# Side-chain replacements in a minibinder for dynein light chain

The target is dynein light chain from Mesocestoides corti.

Target sequence: MSAMRPGGIKCKRLRHVLSLTQTRKVTMSVQRLKIECKENQVNTAIQAAQEALNKTRSNQERATYVRQIMDDKYGPAWSCITGQDFGSEIPYLPDHFAFFTVDDVSFLVCKSTDNVKVM

Starting 70-residue minibinder: QEYFLRGGDLVISFNPFGVSPEELAKYSREEQRELFRRNMRIVRELLRAASKDPDAPIVFEGSREDYLAQ

Modelled complex:
């Protein structure tokens, strides 16, 4: 019968720790480089990229995260390229194309492999 | 099921079949192989066109490559 709830202080400390963690804000810089896509889809892709940078550590994981969100929300088949070493001549894809950066990572998000041609 | 191509610093995540898994199940194995070959070729060219180093080797990294390479 001594299993009391003495953890009121511990509950407070947990809440304070979570609050302190939340005060560390990271403002991410977003730059739209080339967009041929509906605004709602572009905004989803950018938000997914921002989430990916917070949740994952590799460009492989970031590309997967963004692609999966786009597939889940808008249907298959989306592709996502991530990295920093994009060339000066970015492939142009009509419809469903968004090329943007979040901080120092570039994302190229596109749909419809039937419209991709050898350049 | 995760499929990647890597070319230098760039990595692409993509669906090599171009359709949902549910739709893919309606295709024959021969049709699935053809979709994979076609889409793989397209995605390799997309990655090469996007890369600043066109000579960088493009490496496939995936979980189902052996099913379609037979």
């Amino acid at each position: 019968m001594s299993a009391m709830r003495p953890g009121g202080i511990k509950c407070k400390r947990l809440r304070h720790v979570l609050s302190l963690t939340q005060t560390r804000k990271v403002t991410m810089s977003v730059q739209r480089l080339k967009i041929e896509c509906k605004e709602n889809q572009v905004n989803t892709a950018i938000q997914a990229a921002q989430e990916a940078l917070n949740k994952t550590r590799s460009n492989q994981e970031r590309a997967t995260y963004v692609r999966q969100i786009m597939d889940d929300k808008y249907g298959p088949a989306w592709s996502c390229i991530t990295g920093q070493d994009f060339g000066s001549e970015i492939p142009y894809l009509p419809d469903h194309f968004a090329f943007f950066t979040v901080d120092d990572v570039s994302f190229l998000v596109c749909k419809s492999t039937d419209n991709v041609k050898v350049m | 099921q995760e499929y990647f191509l890597r070319g230098g610093d760039l990595v692409i995540s993509f669906n090599p079949f171009g359709v949902s898994p549910e739709e893919l199940a309606k295709y024959s194995r021969e049709e699935q192989r053809e979709l994979f070959r076609r889409n793989m070729r397209i995605v390799r060219e997309l990655l090469r066109a996007a890369s600043k180093d066109p000579d960088a080797p493009i490496v496939f990294e995936g979980s189902r490559e052996d099913y379609l390479a037979q």

The site centers on the target strand from W78 to G83, flanked by a helix carrying Q60, T64 and R67 and a loop carrying D85, F86 and P91. The binder's second strand pairs with the target strand, while its second helix lies against the loop.

All structures and binding effects here are inferred by computation, not observed. Each variant is compared with the parent, the best design up to that point.

## 1. D9L+S13Q+R38K

Once D9L+S13Q+R38K is introduced, predicted binding becomes much weaker, and no reliable pose emerges. In the parent, D9 hydrogen-bonds to the target backbone at Q84 and D85, and S13 to target R67. Leucine's side chain cannot hydrogen-bond, and glutamine may be too long for serine's place. R38 has no steady contact to lose.

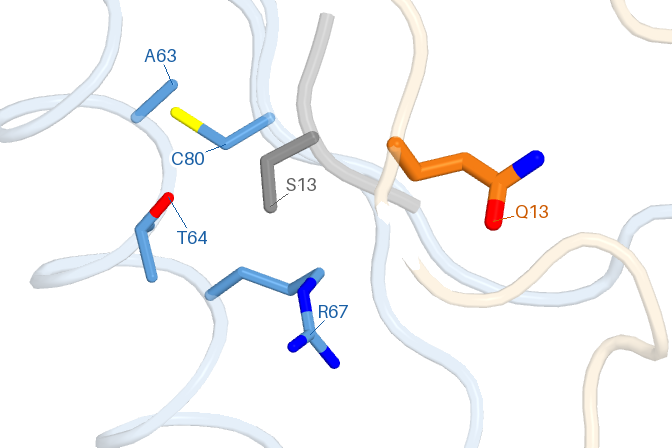
S13Q overlaid on the parent's pose near target A63, T64, R67 and C80, with the old side chain gray, the new one orange and target residues blue. These views use one predicted model apiece and draw its polar contacts as dashes; the text follows the consensus of the predictions, so the two can differ.

## 2. S13L+A50I

The thing to know about S13L+A50I is that it greatly weakens the predicted interaction. Both original residues are small and make backbone hydrogen bonds, S13 with target C80 and A50 with target G87. Branched side chains could crowd these close approaches, though the variant has no dependable pose to confirm it.

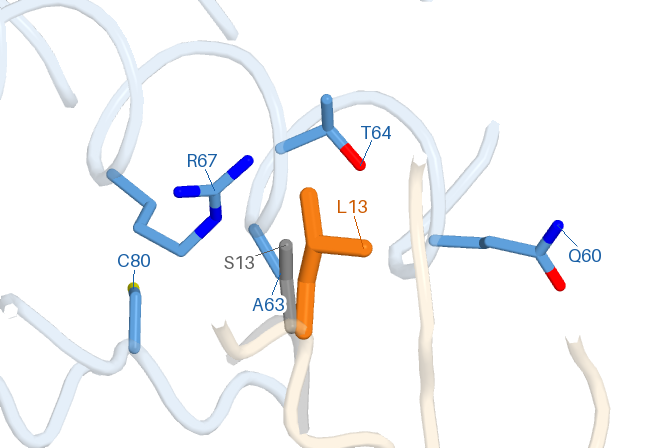
S13L overlaid on the parent's pose near target A63, T64, R67 and C80.

## 3. L10R+N15Q+L46A

In the L10R+N15Q+L46A variant, predicted binding is far weaker than in the parent, and the placement is uncertain. Binder L10 normally rests against target I81 and F86, L46 against I81 and P91, and N15 against A77. Adding a charge to this nonpolar patch while trimming a leucine plausibly undermines it.

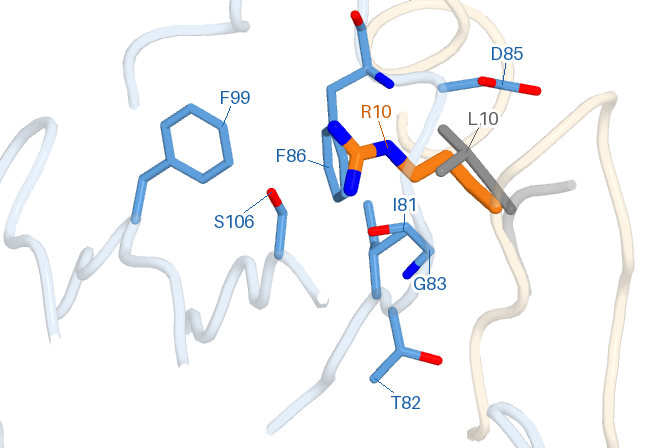
L10R overlaid on the parent's pose near target I81, G83, D85 and F86.

## 4. V11Y+S13D

With V11Y+S13D, the design is expected to bind much more weakly. The strands still pair, Y11 keeps valine's contacts with target N59 and Q60, and D13 forms a salt bridge with target R67 and a hydrogen bond to T64. However, hydrogen bonds from binder R6 to target Q60 and binder D9 to target Q84 disappear. An attractive new charge pair does not guarantee a better interface.

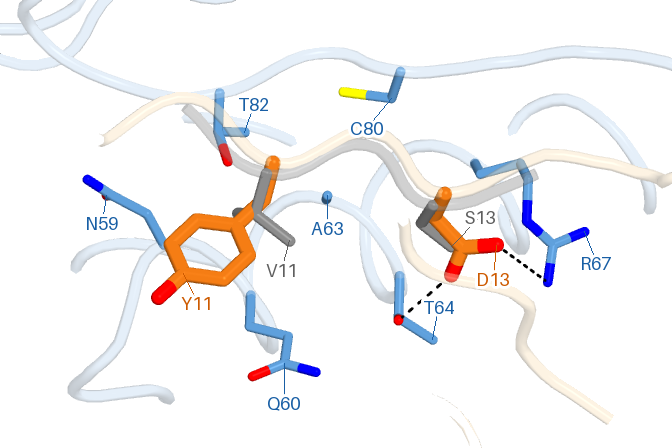
S13D and V11Y with target N59, Q60, T64 and R67.

## 5. N15F+A50Y

N15F+A50Y sharply weakens the predicted interaction and leaves the pose unresolved. The parent's N15 meets target A77 just beyond the paired strand, while A50 tucks against target F86 and P91. Either position may lack room for an aromatic ring.

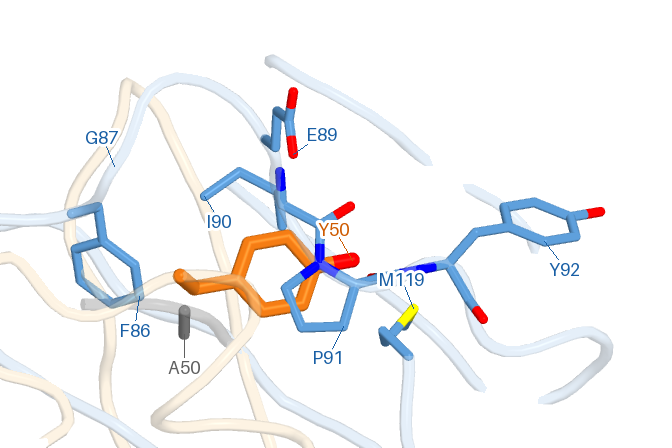
A50Y overlaid on the parent's pose near target F86, G87, I90 and P91.

## 6. V11S+N39L+K52R

In the V11S+N39L+K52R variant, computed binding falls far below the parent's, with no trustworthy pose. Serine gives up some of the nonpolar surface that V11 presents to target N59 and Q60. Arginine keeps the charge K52 uses to pair with target D85 but changes its shape. Binder N39 has no regular contact, and the individual effects cannot be separated.

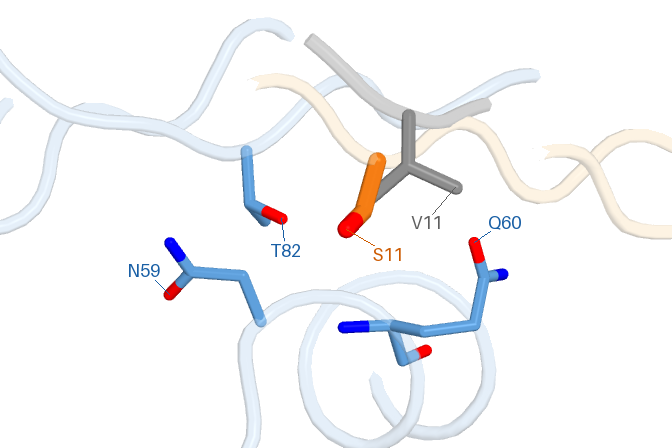
V11S with target N59, Q60 and T82.

## 7. D9N+S13A+F14Y

Once D9N+S13A+F14Y is introduced, the design becomes a much weaker predicted binder without a settled pose. Asparagine removes the like-charge pairing of binder D9 with target D85, but alanine removes the S13 hydroxyl that bonds to target R67. Binder F14 only grazes the target. Small size alone may not suffice at position 13.

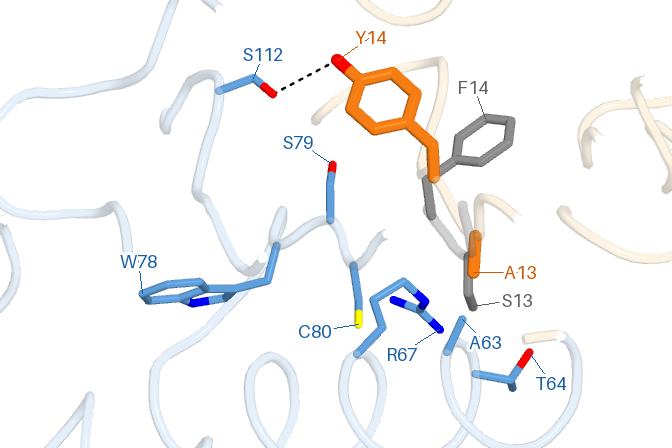
S13A and F14Y with target A63, R67, W78 and S79.

## 8. F14Q+R38N+S51Y

F14Q+R38N+S51Y greatly weakens the modelled interaction, and no credible pose remains. In the parent, F14 brushes target R67, W78 and S79, S51 skirts the target's D85 loop, and R38 makes no steady contact. Such marginal contacts do not explain the loss; an effect on the binder's own fold is possible.

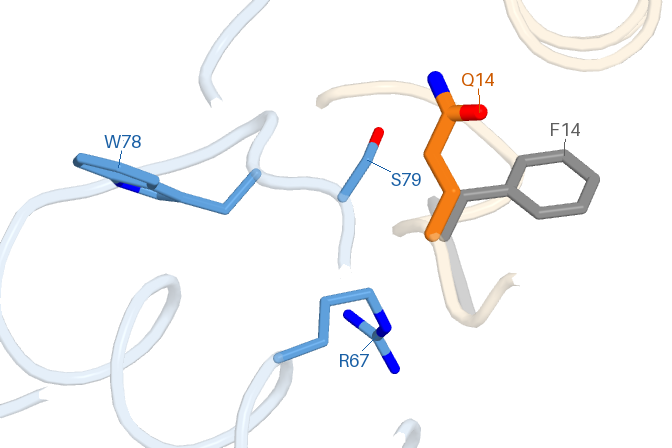
F14Q with target R67, W78 and S79.

## 9. S20R+L47T+A49L

In the S20R+L47T+A49L variant, predicted binding is weaker than in the parent. R20 settles against target P76, and L49 reaches target V118 as well as P91. Meanwhile, T47 loses leucine's light touch on target I81, and binder I12 leaves target S79. The added peripheral contacts apparently fail to compensate for changes nearer the center.

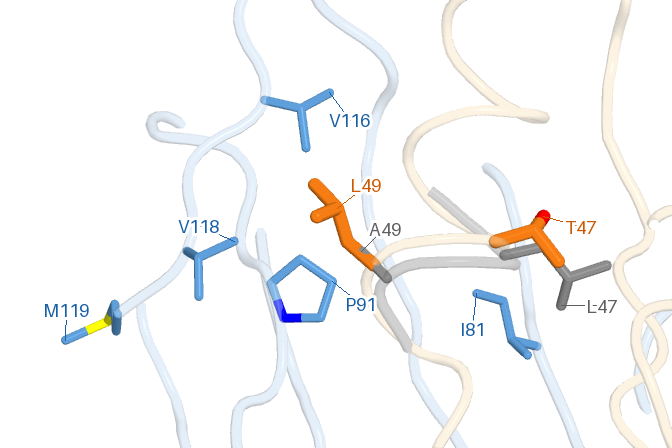
A49L and L47T with target I81, P91 and V118.

## 10. L10F+G18F

With L10F+G18F, predicted binding becomes much weaker. F10 keeps leucine's neighbors and adds target T82, while F18 reaches target S112 and V116. Yet binder L46 and A50 both lose target P91, suggesting that the extra bulk unseats the helix from the target loop.

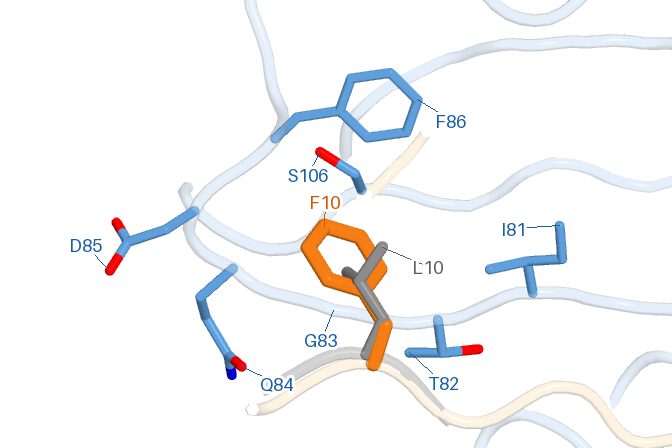
L10F with target I81, T82, G83, D85 and F86.

## 11. E2M+A49V+E61W

E2M+A49V+E61W weakens the predicted interaction. M2 still meets target T64 and V49 still meets target P91, while W61 loses glutamate's faint contact with target Q60. The added hydrophobic surface finds no new partner, and the hydrogen bonds from binder R6 to target Q60 and binder D9 to target Q84 are lost.

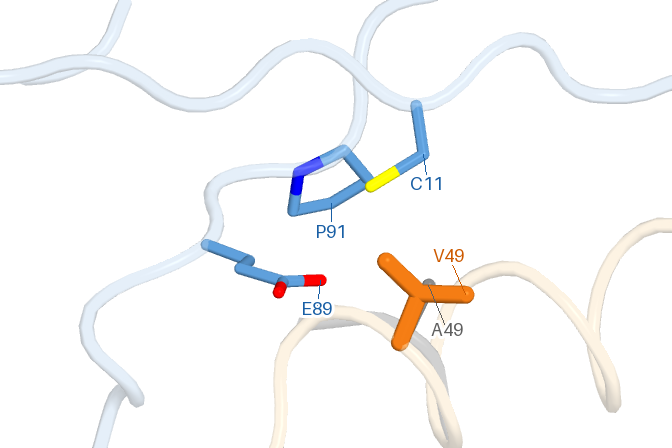
A49V near target E89 and P91, with the parent overlaid on the variant's pose.

## 12. E2S+L10H

In the E2S+L10H variant, binding is predicted to be far weaker. S2 trades contact with target T64 for a hydrogen bond to R67. H10 retains target G83 and F86 but loses I81 and D85, and neighboring binder D9 loses its hydrogen bonds to the target backbone. A polar ring seems a poor substitute for leucine here.

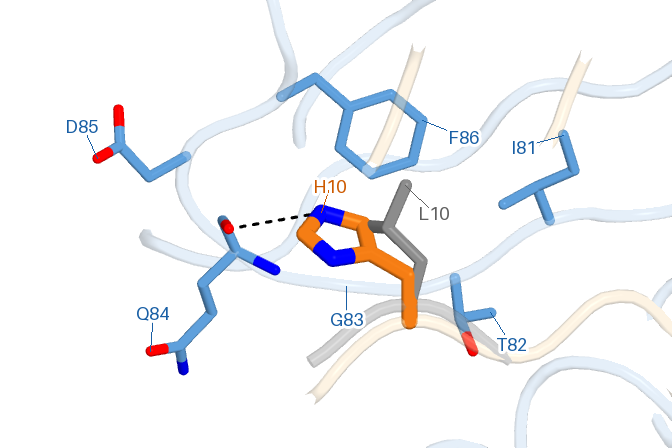
L10H with target I81, G83, D85 and F86.

## 13. Q1S+V11A

Once Q1S+V11A is introduced, the design becomes a weaker predicted binder. Position 1 has no steady contact either way, and A11 keeps valine's partners, including the backbone bond with target T82. Binder E2 and D9 gain hydrogen bonds, but R6 loses its bond to target Q60 and I12 loses target S79. Alanine may fill the space beside the target helix less well.

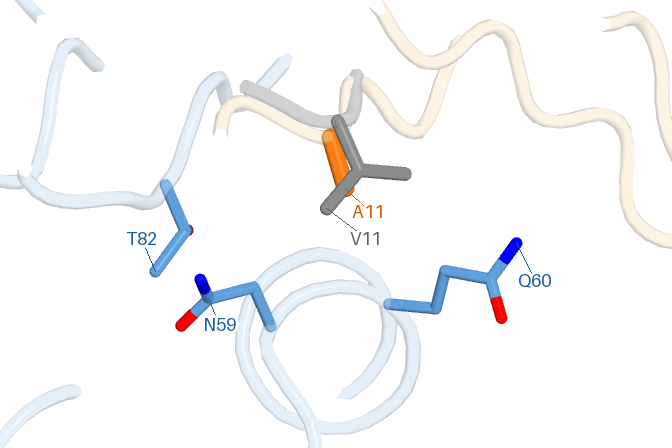
V11A with target N59, Q60 and T82.

## 14. F4Y+I12M

F4Y+I12M strengthens the predicted interaction, and this variant becomes the parent. Y4, on the binder's first strand, keeps the ring against target Q60 and turns a simple contact with T64 into a hydrogen bond. Flexible M12 stays on target I81 but gives up S79. Tyrosine's hydroxyl suits the polar helix face, although either replacement could supply the gain.

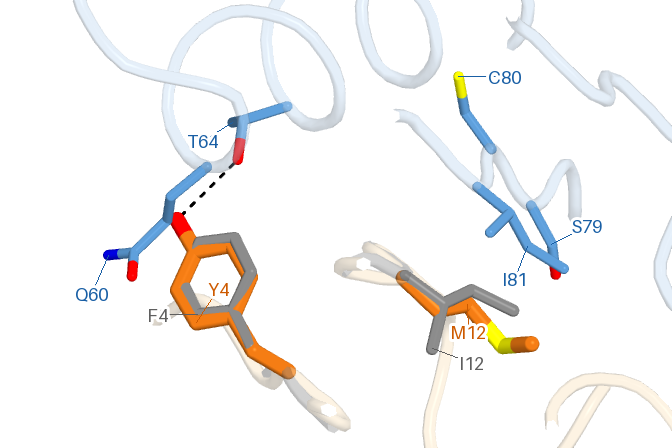
I12M and F4Y with target Q60, T64, S79 and I81.

## 15. K52Y+E61K

In the K52Y+E61K variant, predicted binding is far weaker than in the new parent, with no reliable pose. Binder K52 lies against target D85 and shares a backbone hydrogen bond with it; tyrosine removes the positive charge beside that acid. E61K reverses a charge at a position that scarcely reaches target Q60.

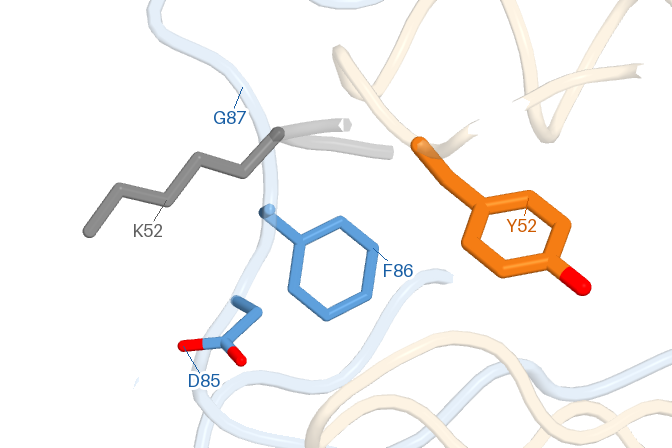
K52Y overlaid on the parent's pose near target D85, F86 and G87.

## 16. V11K+N15R

With V11K+N15R, predicted binding becomes much weaker and the pose shifts. K11 retains valine's contacts. R15 leaves target A77 and forms a salt bridge with D71, but also approaches the like-charged R67. Binder Y4 loses its hydrogen bond to target T64, and binder E2 loses both T64 and the parent's salt bridge with R67. Long cationic side chains may disturb the fit along this helix.

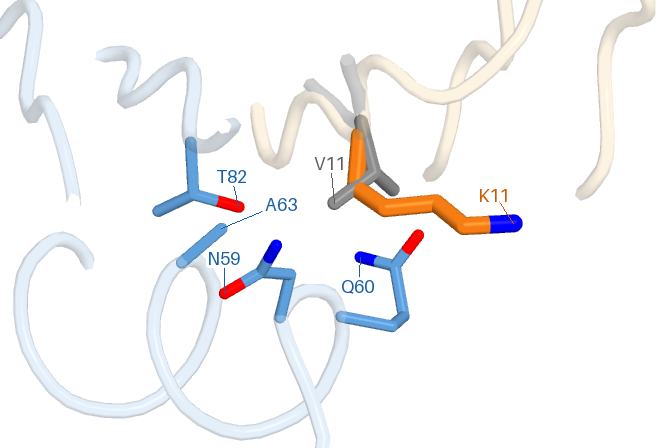
V11K with target N59, Q60, A63 and T82.

## 17. N15W+A50K

N15W+A50K greatly weakens the computed interaction and leaves the binder's placement in doubt. Tryptophan adds bulk beside target A77, while lysine puts a long, charged chain where alanine meets target F86. As with isoleucine and tyrosine, crowding at position 50 is plausible but never tested alone.

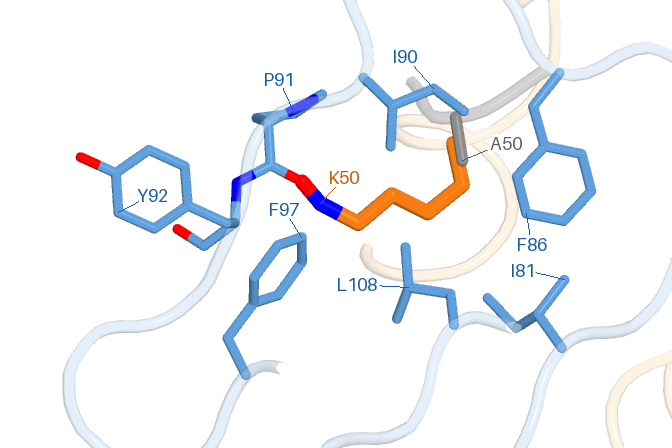
A50K with target F86, I90, P91 and Y92.

## 18. V43A+V59R+E61Q

In the V43A+V59R+E61Q variant, predicted binding is stronger than in the parent, and all three replacements carry forward. A43 drops valine's faint contact with target N115, binder R59 has no steady contact, and Q61 still only skims target Q60. Elsewhere, binder A50 gains target I90 while L46 loses target L93. The contacts offer no clear explanation; the helix may simply seat differently.

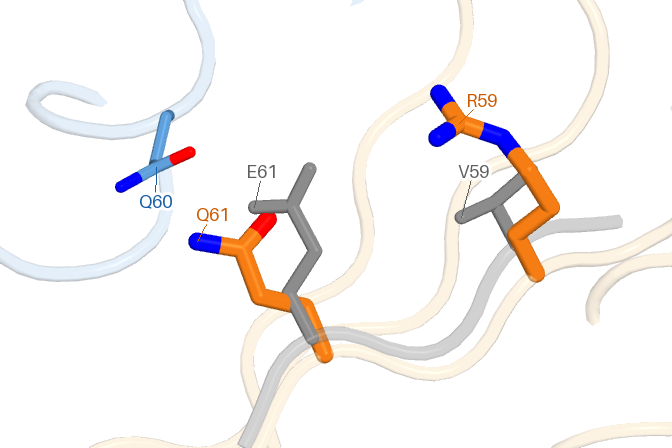
E61Q and V59R with target Q60.

## 19. N15M+R38M+L47Q

Once N15M+R38M+L47Q is introduced, predicted binding becomes much weaker, with no dependable pose. In this parent, L47 rests on target I81, so glutamine brings a polar group to a nonpolar contact. Methionines replace N15 beside target A77 and R38, which grazes target N115. Any of these could contribute.

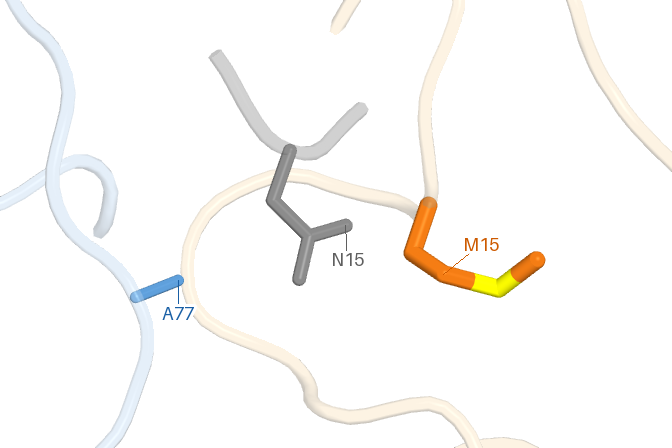
N15M overlaid on the parent's pose near target A77.

## What the target wants from a binder

The best design is variant 18, which carries F4Y+I12M+V43A+V59R+E61Q. It is predicted to bind better than the starting design, and its interface is modelled with confidence.

Final sequence: QEYYLRGGDLVMSFNPFGVSPEELAKYSREEQRELFRRNMRIARELLRAASKDPDAPIRFQGSREDYLAQ

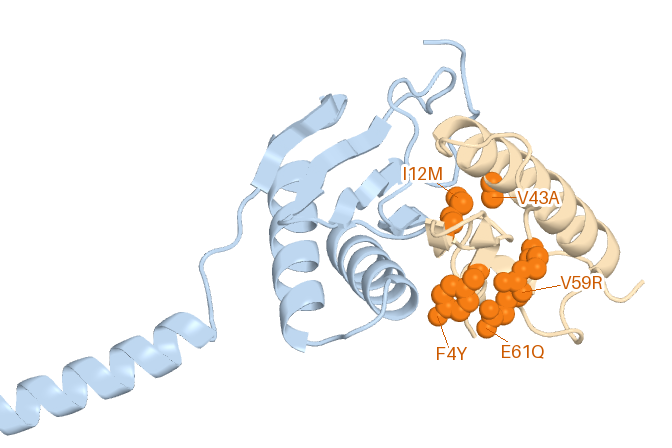
The final complex, with the target pale blue, the binder pale orange and side chains that differ from the start as orange spheres.

Every variant combines replacements, so preferences at individual positions remain inferences. The predictions favor a paired strand, with binder V11 and S13 making backbone hydrogen bonds to target T82 and C80. Compact, nonpolar valine suits position 11, and serine suits position 13, where it also bonds to target R67. Binder L10, M12, L46 and L47 cover target I81 with aliphatic side chains, while small A49 and A50 fit against the target loop from F86 to Y92.

Around this center, the predictions favor polar partners. Binder Y4 hydrogen-bonds to target T64, R6 to Q60, and D9 to the backbone of Q84 and D85. Binder E2 pairs with target R67, and K52 with target D85.

The changes to avoid are those that accompany predicted losses: larger side chains at binder positions 15, 49 and 50, rings or charge at 10, polar residues at 47, and departures from V11 or S13. A new salt bridge or peripheral contact appears to be worth little if the established strand and helix contacts loosen to accommodate it.